Substitutions at the Interface of a Nanobody and a Colicin Immunity Protein

The target is a colicin immunity protein from an unclassified Pseudomonas, and the sequence may be one domain of it.

Target sequence: MKVENEIIKLEGAQLIDALCEIEYIMISLREMGRYYYQNVQSPPTDETHLEYALETTRFIDENLIFDRLNKVRAILSAPFNSELGDDDMDDIERAIETVKFWSKPGD

The binder is a nanobody of 115 residues, numbered sequentially along the chain shown.

Starting binder sequence: QVQLVESGGGLVQAGGSLRLSCAASGFPVNRNEVYWYRQAPGKEREWVAAIFAYVGITEYADSVKGRFTISRDNAKNTVYLQMNSLKPEDTAVYYCYVNNLDKYWGQGTQVTVSA

Predicted starting complex, target first:
Amino acid sequence: MKVENEIIKLEGAQLIDALCEIEYIMISLREMGRYYYQNVQSPPTDETHLEYALETTRFIDENLIFDRLNKVRAILSAPFNSELGDDDMDDIERAIETVKFWSKPGD
Amino acid sequence: QVQLVESGGGLVQAGGSLRLSCAASGFPVNRNEVYWYRQAPGKEREWVAAIFAYVGITEYADSVKGRFTISRDNAKNTVYLQMNSLKPEDTAVYYCYVNNLDKYWGQGTQVTVSA
């Protein structure tokens, strides 16, 4: 890791903007879960599970969730020095190589 | 301050190849998804290819799969579109695009494929 990247300084207003995007996503997901499973008087049914799955998908698709996450990533990554190492990667890229993510079944 | 400049367009015969470049400034290209779009005369702008931030997963529209390859050179802060087996229907202005703090488009580069 480059010495400049060991301590990162962000303007508080920029950090608050990123935190607001995160809170929108977190509160929305929590409220949907509460509505379908915690505040419904009936025991959950297969229909309830399907409705929750469809609403969650619709929420992601219709409320610019990827755009909001793009903004958070842009804010958080901007203060990092982007100089490439001998491996043709900067410090962030090298760290992210270890992150596990979803892949389609059979891969 | 974010700027995208496409180059490498031109006139080529069907079956030929071209390599487009998208030179970026104001952000490192590995920190954002970078997209290629194209717009033919009288048609809406359509997505062509994408390369993802960091890991560099690539995706392609069905109409270009197997013929086009998107790639990235972090040292030059540039994204490329290698276009092979070109067809007249590939004739369009090609744009690179990013969406980070705002939506940024390049000015476009003309690709013309003659029969």
């Amino acid at each position: 890791m480059k010495v400049e990247n060991e301590i990162i300084k962000l303007e508080g207003a920029q950090l608050i903007d990123a935190l607001c995007e995160i809170e929108y996503i977190m509160i929305s997901l929590r409220e949907m879960g509460r509505y379908y499973y915690q505040n419904v008087q009936s025991p959950p049914t297969d229909e309830t599970h399907l409705e929750y799955a469809l609403e969650t998908t619709r929420f992601i698709d219709e409320n610019l969730i990827f755009d909001r996450l793009n903004k958070v990533r842009a804010i958080l990554s901007a203060p990092f020095n982007s100089e490439l190492g001998d491996d043709d990667m900067d410090d962030i890229e090298r760290a992210i190589e270890t992150v596990k993510f979803w892949s389609k079944p059979g891969d | 301050q974010v700027q995208l400049v496409e180059s490498g367009g031109g006139l080529v015969q069907a079956g030929g190849s071209l390599r487009l470049s998208c030179a970026a400034s104001g952000f490192p290209v590995n920190r954002n998804e970078v997209y290629w779009y194209r717009q033919a005369p009288g048609k809406e702008r359509e997505w062509v290819a994408a390369i993802f931030a960091y890991v560099g997963i690539t995706e392609y529209a069905d109409s270009v799969k197997g013929r086009f390859t998107i790639s990235r050179d972090n040292a030059k802060n540039t994204v490329y579109l290698q276009m092979n087996s070109l067809k007249p229907e590939d004739t369009a202005v090609y744009y690179c695009y990013v969406n980070n703090l705002d939506k940024y488009w390049g000015q476009g580069t003309q690709v013309t494929v003659s029969a």

Every structure and every verdict on binding here is computed from predicted models; nothing has been measured in the laboratory.

The first trial makes the substitution V55R in the binder's second binding loop, CDR2. In the starting design Val55 rests against the target's Phe101, a contact between two nonpolar side chains. With V55R in place, this binder is predicted to hold the target more tightly, so the substitution is carried forward. The modelled Arg55 still covers Phe101, also touches the target's Val99, and hydrogen-bonds through its side chain to the backbone of Val99. Elsewhere, the binder's Lys103 gains a salt bridge with the target's Asp67, while the binder's Asn74 loses a hydrogen bond to Glu93. A likely reason for the gain is that arginine adds polar bonding that valine's side chain cannot offer.

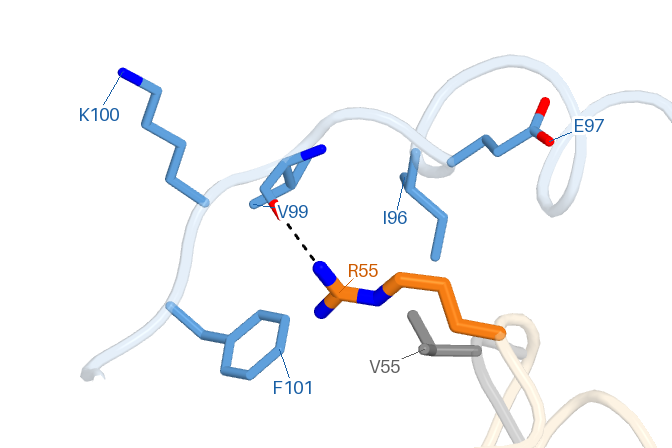
The binder's V55R substitution, with the old side chain in gray, the new one in orange and target residues including Val99 and Phe101 in blue. Here and below, any dashes link polar atoms that lie close in one sampled model; only those that persist from model to model count as bonds in the text.

The second trial combines E33D in the first binding loop, CDR1, with N100D in the third, CDR3. Glu33 forms a salt bridge with the target's Arg73, and Asn100 lies at the margin of Asn70, Lys71 and Ala74. Put simply, the pair is predicted to make this binder stick to the target about as well as before, and the best design so far stays unchanged. Asp33 keeps the salt bridge, Asp100 has only a slight contact with Ala74, and the neighboring Asn99 loses a backbone hydrogen bond to the target's Asn70. The even result may reflect the shared negative charge of glutamate and aspartate, which preserves the pairing with Arg73.

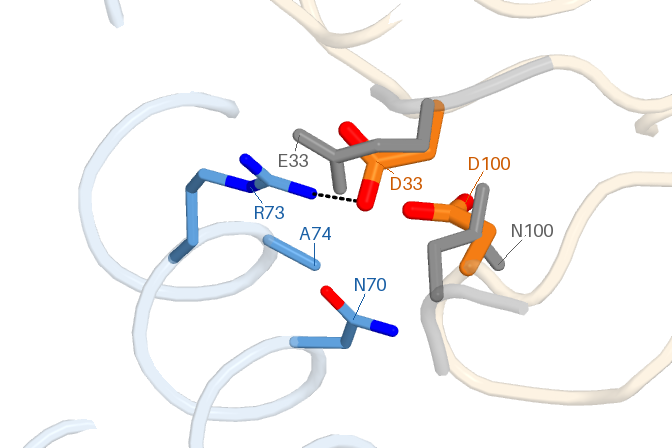
The binder's E33D and N100D substitutions near the target's Asn70, Arg73 and Ala74.

The third trial tests Y54H in CDR2. Tyr54 lies across the target's Ile92, Glu93 and Ile96, which share one helix. According to the structural model, Y54H greatly decreases binding to the target, and it is not kept. The prediction no longer settles on a reliable placement of the binder, so there are no new contacts to interpret. Histidine is also aromatic, but its ring is smaller and more polar, which probably suits the two isoleucines less well.

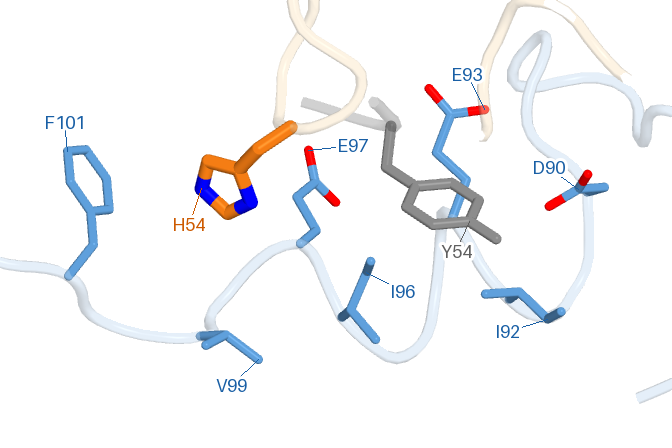
The binder's Y54H substitution beside target residues including Ile92, Glu93 and Ile96.

The fourth trial pairs N30K in CDR1 with A53E in CDR2. Asn30 hydrogen-bonds to the target's Asp90 and Glu93, while Ala53 only grazes Arg73. The predicted binding call for the pair is a loss, and a large one, so neither substitution is carried forward. The model gives no dependable arrangement of the complex. On charge alone both changes look reasonable, lysine facing acids and glutamate facing an arginine. The added bulk may be the difficulty, though the trial cannot say which substitution matters more.

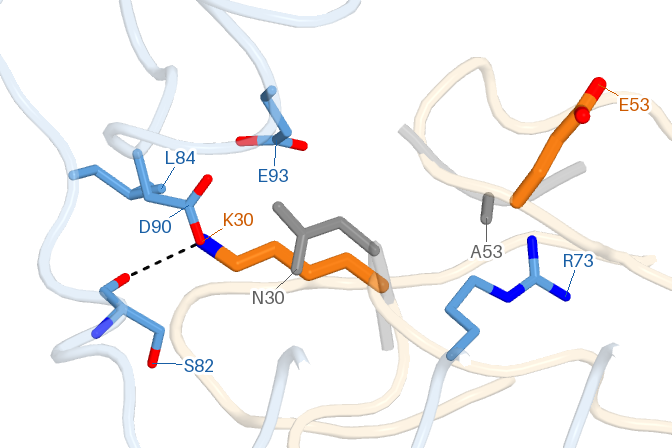
The binder's N30K and A53E substitutions, with target residues including Arg73, Asp90 and Glu93.

The fifth trial makes R31L in CDR1. Arg31 lies against the target's Ser77 and Phe80, and its side chain hydrogen-bonds to the backbone of both. Model output for R31L is severely impaired binding to the target, and Arg31 stays. Again the model cannot place the binder with any certainty. Leucine has a nonpolar side chain that cannot form hydrogen bonds, so the loss of those links to the backbone is a plausible cause.

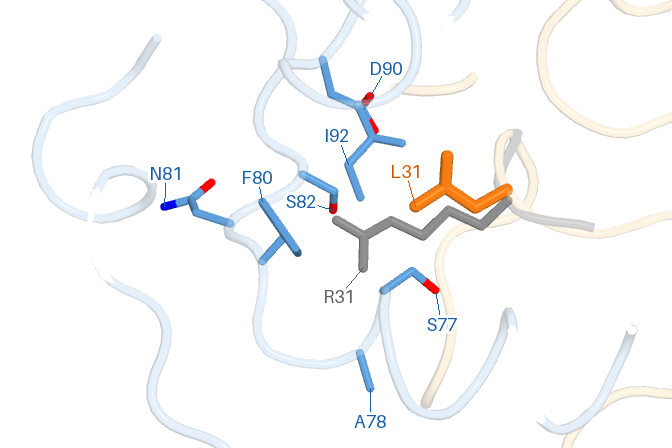
The binder's R31L substitution near target residues including Ser77 and Phe80.

The sixth trial brings together A53E and R55L, both in CDR2. Ala53 has its slight contact with the target's Arg73. Arg55, introduced in the first trial, covers Val99 and Phe101 and hydrogen-bonds to the backbone of Val99. With A53E and R55L, this binder is predicted to hold the target far more loosely, and the best design so far is retained. No trustworthy pose emerges. Leucine could still offer a nonpolar surface to Phe101 but not arginine's hydrogen bond, which may contribute; the share owed to A53E remains unknown.

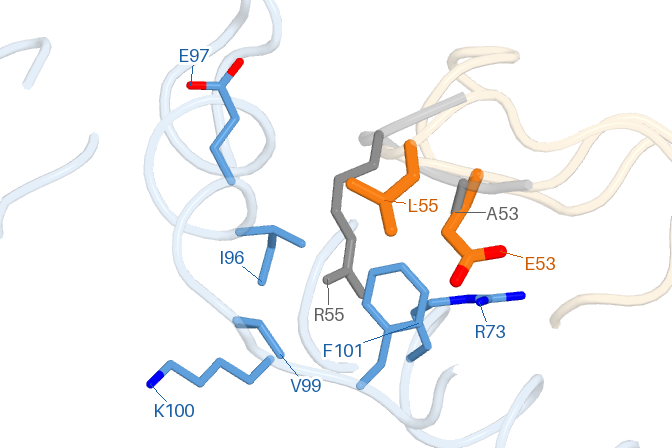
The binder's A53E and R55L substitutions, with target residues including Arg73, Val99 and Phe101.

The seventh trial changes two neighbors in CDR2, Y54I and R55Y. Tyr54 covers the target's Ile92, Glu93 and Ile96, and Arg55 holds Val99 and Phe101 as before. Put simply, the pair is predicted to make this binder stick to the target much less tightly, and both original residues remain. The model leaves the position of the binder unresolved. Isoleucine is nonpolar but lacks an aromatic ring, and tyrosine lacks arginine's positive charge. Either loss could matter, and the two cannot be separated here.

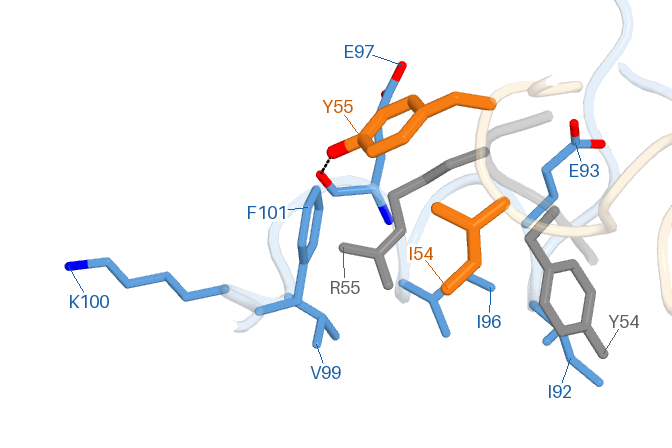
The binder's Y54I and R55Y substitutions, with target residues including Ile92, Glu93, Ile96, Val99 and Phe101.

The eighth trial joins N32P and E33D in CDR1. Asn32 makes only a marginal contact with the target's Arg73, whereas Glu33 forms a salt bridge with it. According to the structural model, the pair increases binding to the target, and both substitutions are carried forward. Pro32 remains marginal and Asp33 keeps the salt bridge. Outside the loop, the binder's Arg72 gains a salt bridge with Glu93, and Asn74 gains hydrogen bonds to Glu93 and to the backbone of Asp88. Arg31 no longer touches Phe80, and Asn99 loses its backbone bond to Asn70. Proline is a rigid residue and may steady the loop, but N32P is not tested alone.

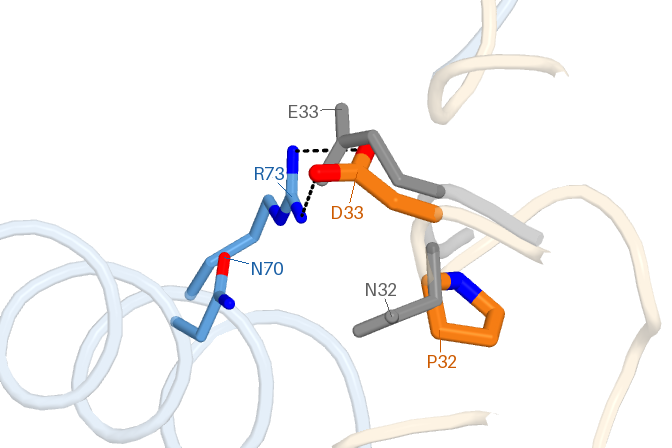
The binder's N32P and E33D substitutions near the target's Asn70 and Arg73.

The ninth trial makes N30R in CDR1. Asn30 hydrogen-bonds to the target's Asp90 and Glu93. The predicted binding call for N30R is a large loss, and Asn30 stays. Yet the modelled contacts look richer: Arg30 forms salt bridges with Asp90 and Glu93, touches Leu84, and hydrogen-bonds to the backbone of Ser82, while Asn99 regains its backbone bond to Asn70. The contacts therefore do not explain the result. One possibility is that the much larger side chain fits poorly where asparagine sat.

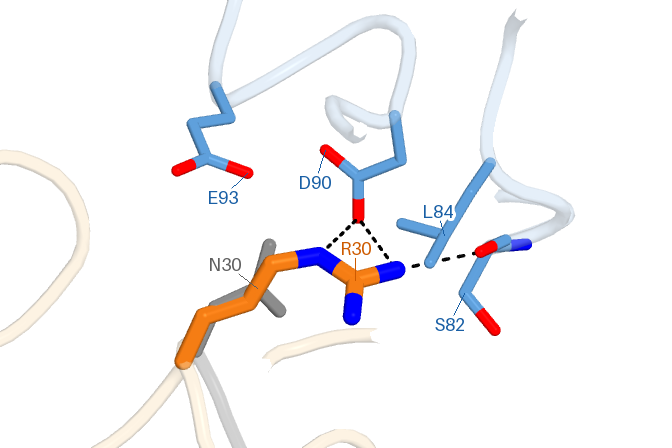
The binder's N30R substitution among the target's Ser82, Leu84, Asp90 and Glu93.

The tenth trial makes R55D in CDR2. In the best design so far, Arg55 touches the target's Ile96, Glu97 and Phe101, and its side chain hydrogen-bonds to the backbone of Glu97 and Val99. Model output for R55D is strongly impaired binding to the target, and the substitution is dropped. The binder's placement becomes unreliable. Aspartate reverses the charge beside the acidic Glu97, so repulsion is a reasonable suspect.

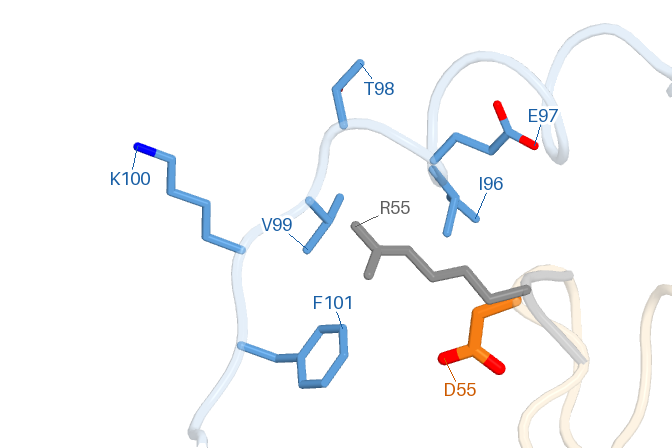
The binder's R55D substitution near target residues including Ile96, Glu97, Val99 and Phe101.

The eleventh trial puts a neutral residue at the same place, R55N. The arginine it replaces has the contacts just described, with Ile96, Glu97, Val99 and Phe101. With R55N, this binder is predicted to hold the target far more loosely, and Arg55 is kept. Asn55 makes no lasting contact with the target in the model. Asparagine is polar but much shorter than arginine, so it probably cannot reach the same partners.

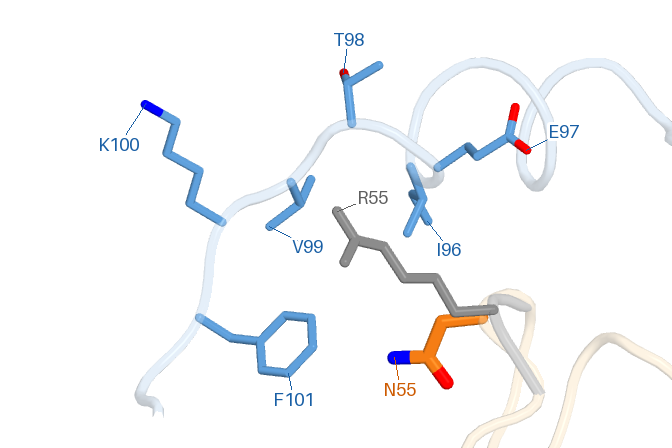
The binder's R55N substitution near target residues including Ile96, Glu97, Val99 and Phe101.

The twelfth trial combines I57L in CDR2 with N99V in CDR3. Ile57 rests against the target's Phe101, and Asn99 hydrogen-bonds to Asp67. Put simply, the pair is predicted to make this binder stick to the target less tightly, and neither substitution is carried forward. Leu57 keeps the contact with Phe101, while Val99 of the binder merely skims Asp67 and Asn70. Valine's side chain cannot replace the hydrogen bond to Asp67, which may account for the loss, although I57L is not excluded as a contributor.

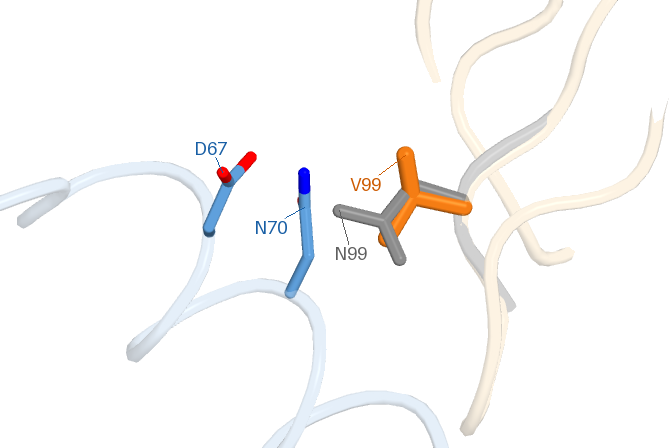
The binder's N99V substitution beside the target's Asp67 and Asn70.

The thirteenth trial makes N99D in CDR3. Asn99 hydrogen-bonds to the target's Asp67. According to the structural model, N99D leaves binding to the target about the same, so the best design so far does not change. Asp99 places a second negative charge close to Asp67, normally unfavorable, but its backbone now hydrogen-bonds to Asn70. That new bond may offset the repulsion.

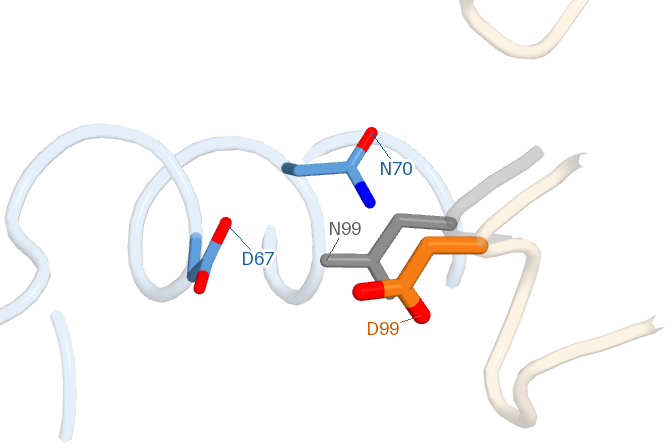
The binder's N99D substitution beside the target's Asp67 and Asn70.

The fourteenth trial pairs P32N, which restores the starting residue in CDR1, with N99L in CDR3. Pro32 has a faint contact with the target's Arg73, and Asn99 hydrogen-bonds to Asp67. The predicted binding call for the pair is a large loss, and both changes are discarded. Asn32 has no stable contact, while Leu99 lies against Asp67 and Asn70. Arg31 shifts from Ser77 toward Phe80, Asn81 and Ser82, Arg55 leaves Glu97, and Asn74 loses its bond to the backbone of Asp88. A nonpolar leucine against two polar residues is a likely mismatch, but the effect of P32N is not isolated.

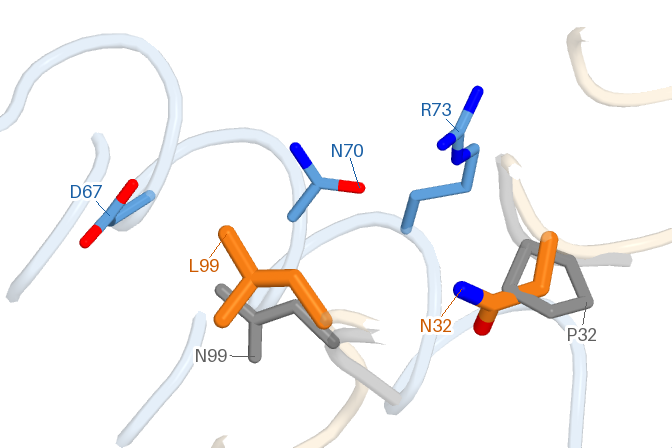
The binder's P32N and N99L substitutions, with the target's Asp67, Asn70 and Arg73.

The fifteenth trial joins N100D and K103E, both in CDR3. Asn100 makes slight contact with the target's Ala74, and Lys103 lies at the edge of Asp67. Model output for the pair is improved binding to the target, and both are carried forward. Asp100 now rests against Ala74, whereas Glu103 has no settled contact. These modest changes do not readily explain the gain, and the pair gives no way to divide the credit.

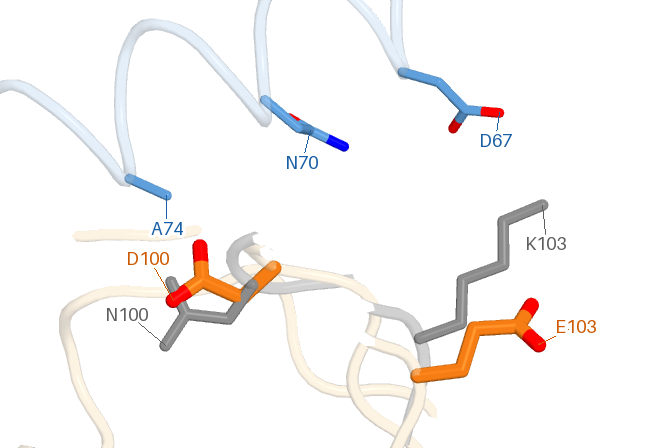
The binder's N100D and K103E substitutions near the target's Asp67, Asn70 and Ala74.

The sixteenth trial makes Y54Q in CDR2. Tyr54 still covers the target's Ile92, Glu93 and Ile96. With Y54Q, this binder is predicted to hold the target far more loosely, and the tyrosine stays. Gln54 touches only Ile96. Arg31 gains a salt bridge with Asp90 but leaves Ser77, Ala53 leaves Arg73, and Arg55 loses a hydrogen bond to the backbone of Ile96. Glutamine lacks the aromatic ring, which probably explains the thinner cover over the helix.

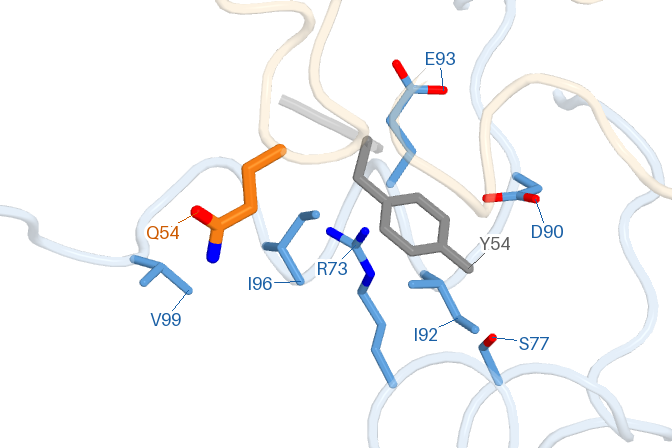
The binder's Y54Q substitution, with target residues including Ile92, Glu93 and Ile96.

The seventeenth trial makes N30H in CDR1. Asn30 hydrogen-bonds to the target's Asp90 and Glu93. Put simply, N30H is predicted to make this binder stick to the target much less tightly, and it is not kept. His30 touches and hydrogen-bonds to Asp90 but loses Glu93. The binder's Leu101 gains contact with Ile75, while Arg55 leaves Ile96, Arg72 loses its salt bridge with Glu93, and Asn74 loses its bond to the backbone of Asp88. The bulkier ring may disturb a place that suits asparagine.

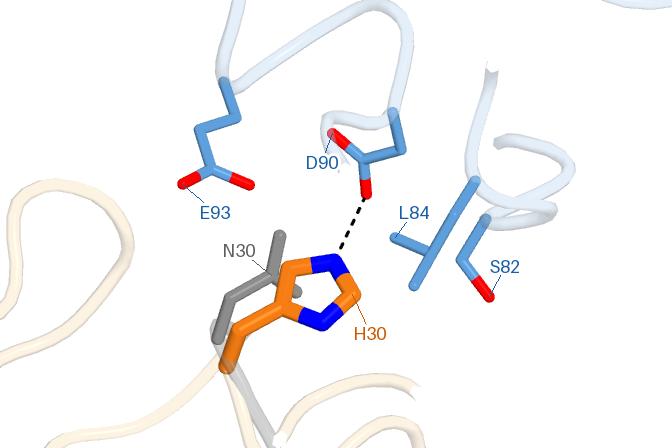
The binder's N30H substitution among the target's Ser82, Leu84, Asp90 and Glu93.

The eighteenth trial combines R55S in CDR2 with D100Y in CDR3. Arg55 touches the target's Ile96, Glu97 and Phe101 and hydrogen-bonds to the backbone of Ile96 and Val99; Asp100 rests against Ala74. According to the structural model, the pair greatly decreases binding to the target, and neither change is carried forward. Ser55 has no steady contact, while Tyr100 still meets Ala74. Serine is probably too short to do arginine's work, though D100Y may also contribute.

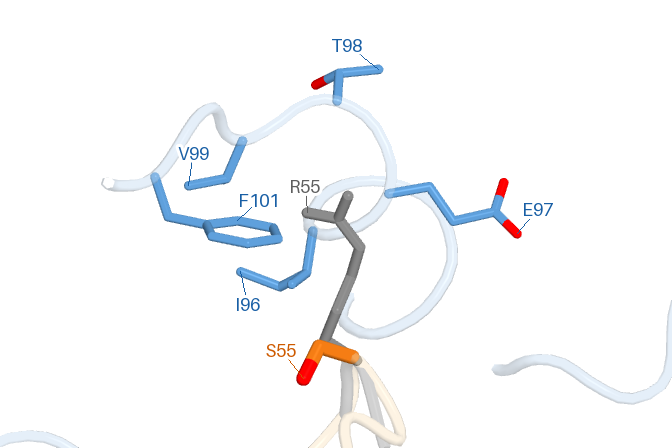
The binder's R55S substitution near target residues including Ile96, Glu97, Val99 and Phe101.

The best design overall is therefore the one reached in the fifteenth trial. It carries V55R, N32P, E33D, N100D and K103E, and is predicted to bind far better than the starting design.

Final binder sequence: QVQLVESGGGLVQAGGSLRLSCAASGFPVNRPDVYWYRQAPGKEREWVAAIFAYRGITEYADSVKGRFTISRDNAKNTVYLQMNSLKPEDTAVYYCYVNDLDEYWGQGTQVTVSA

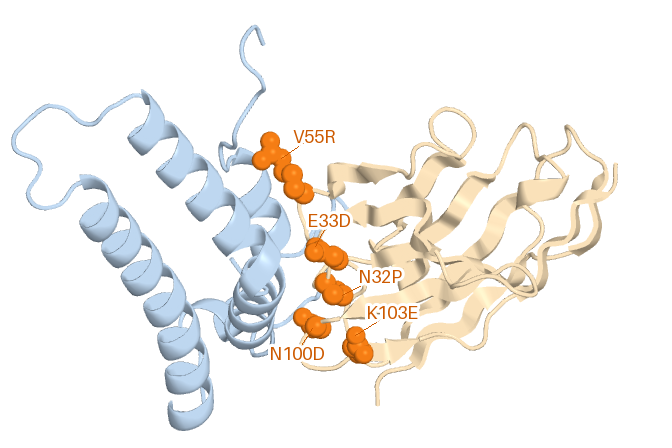
The whole final complex, with the target in pale blue, the binder in pale orange and the side chains that differ from the start as orange spheres.

Taken together, the predictions favor a binder that meets this target with a few well-matched side chains. Position 54 wants tyrosine over Ile92, Glu93 and Ile96; histidine and glutamine each fail alone, and isoleucine fails alongside R55Y. Position 55 wants a long, positively charged arginine that reaches Phe101 and the nearby backbone. Valine is weaker there, aspartate and asparagine are much worse, and leucine, tyrosine and serine appear only in failing pairs.

In CDR1, position 30 favors compact, polar asparagine near Asp90 and Glu93. Larger, basic replacements are best avoided, even when they promise salt bridges. Position 31 favors arginine over leucine, and position 33 wants an acid to pair with Arg73. Proline at position 32 belongs to a favorable pair, but its own effect is unproven.

In CDR3, position 99 favors a polar residue near Asp67 and Asn70: asparagine and aspartate perform alike, while valine and leucine occur only in weaker pairs. Acids at 100 and 103 help as a pair, for reasons the contacts leave open. Glutamate at position 53 is a doubtful choice, having appeared only in two failing pairs.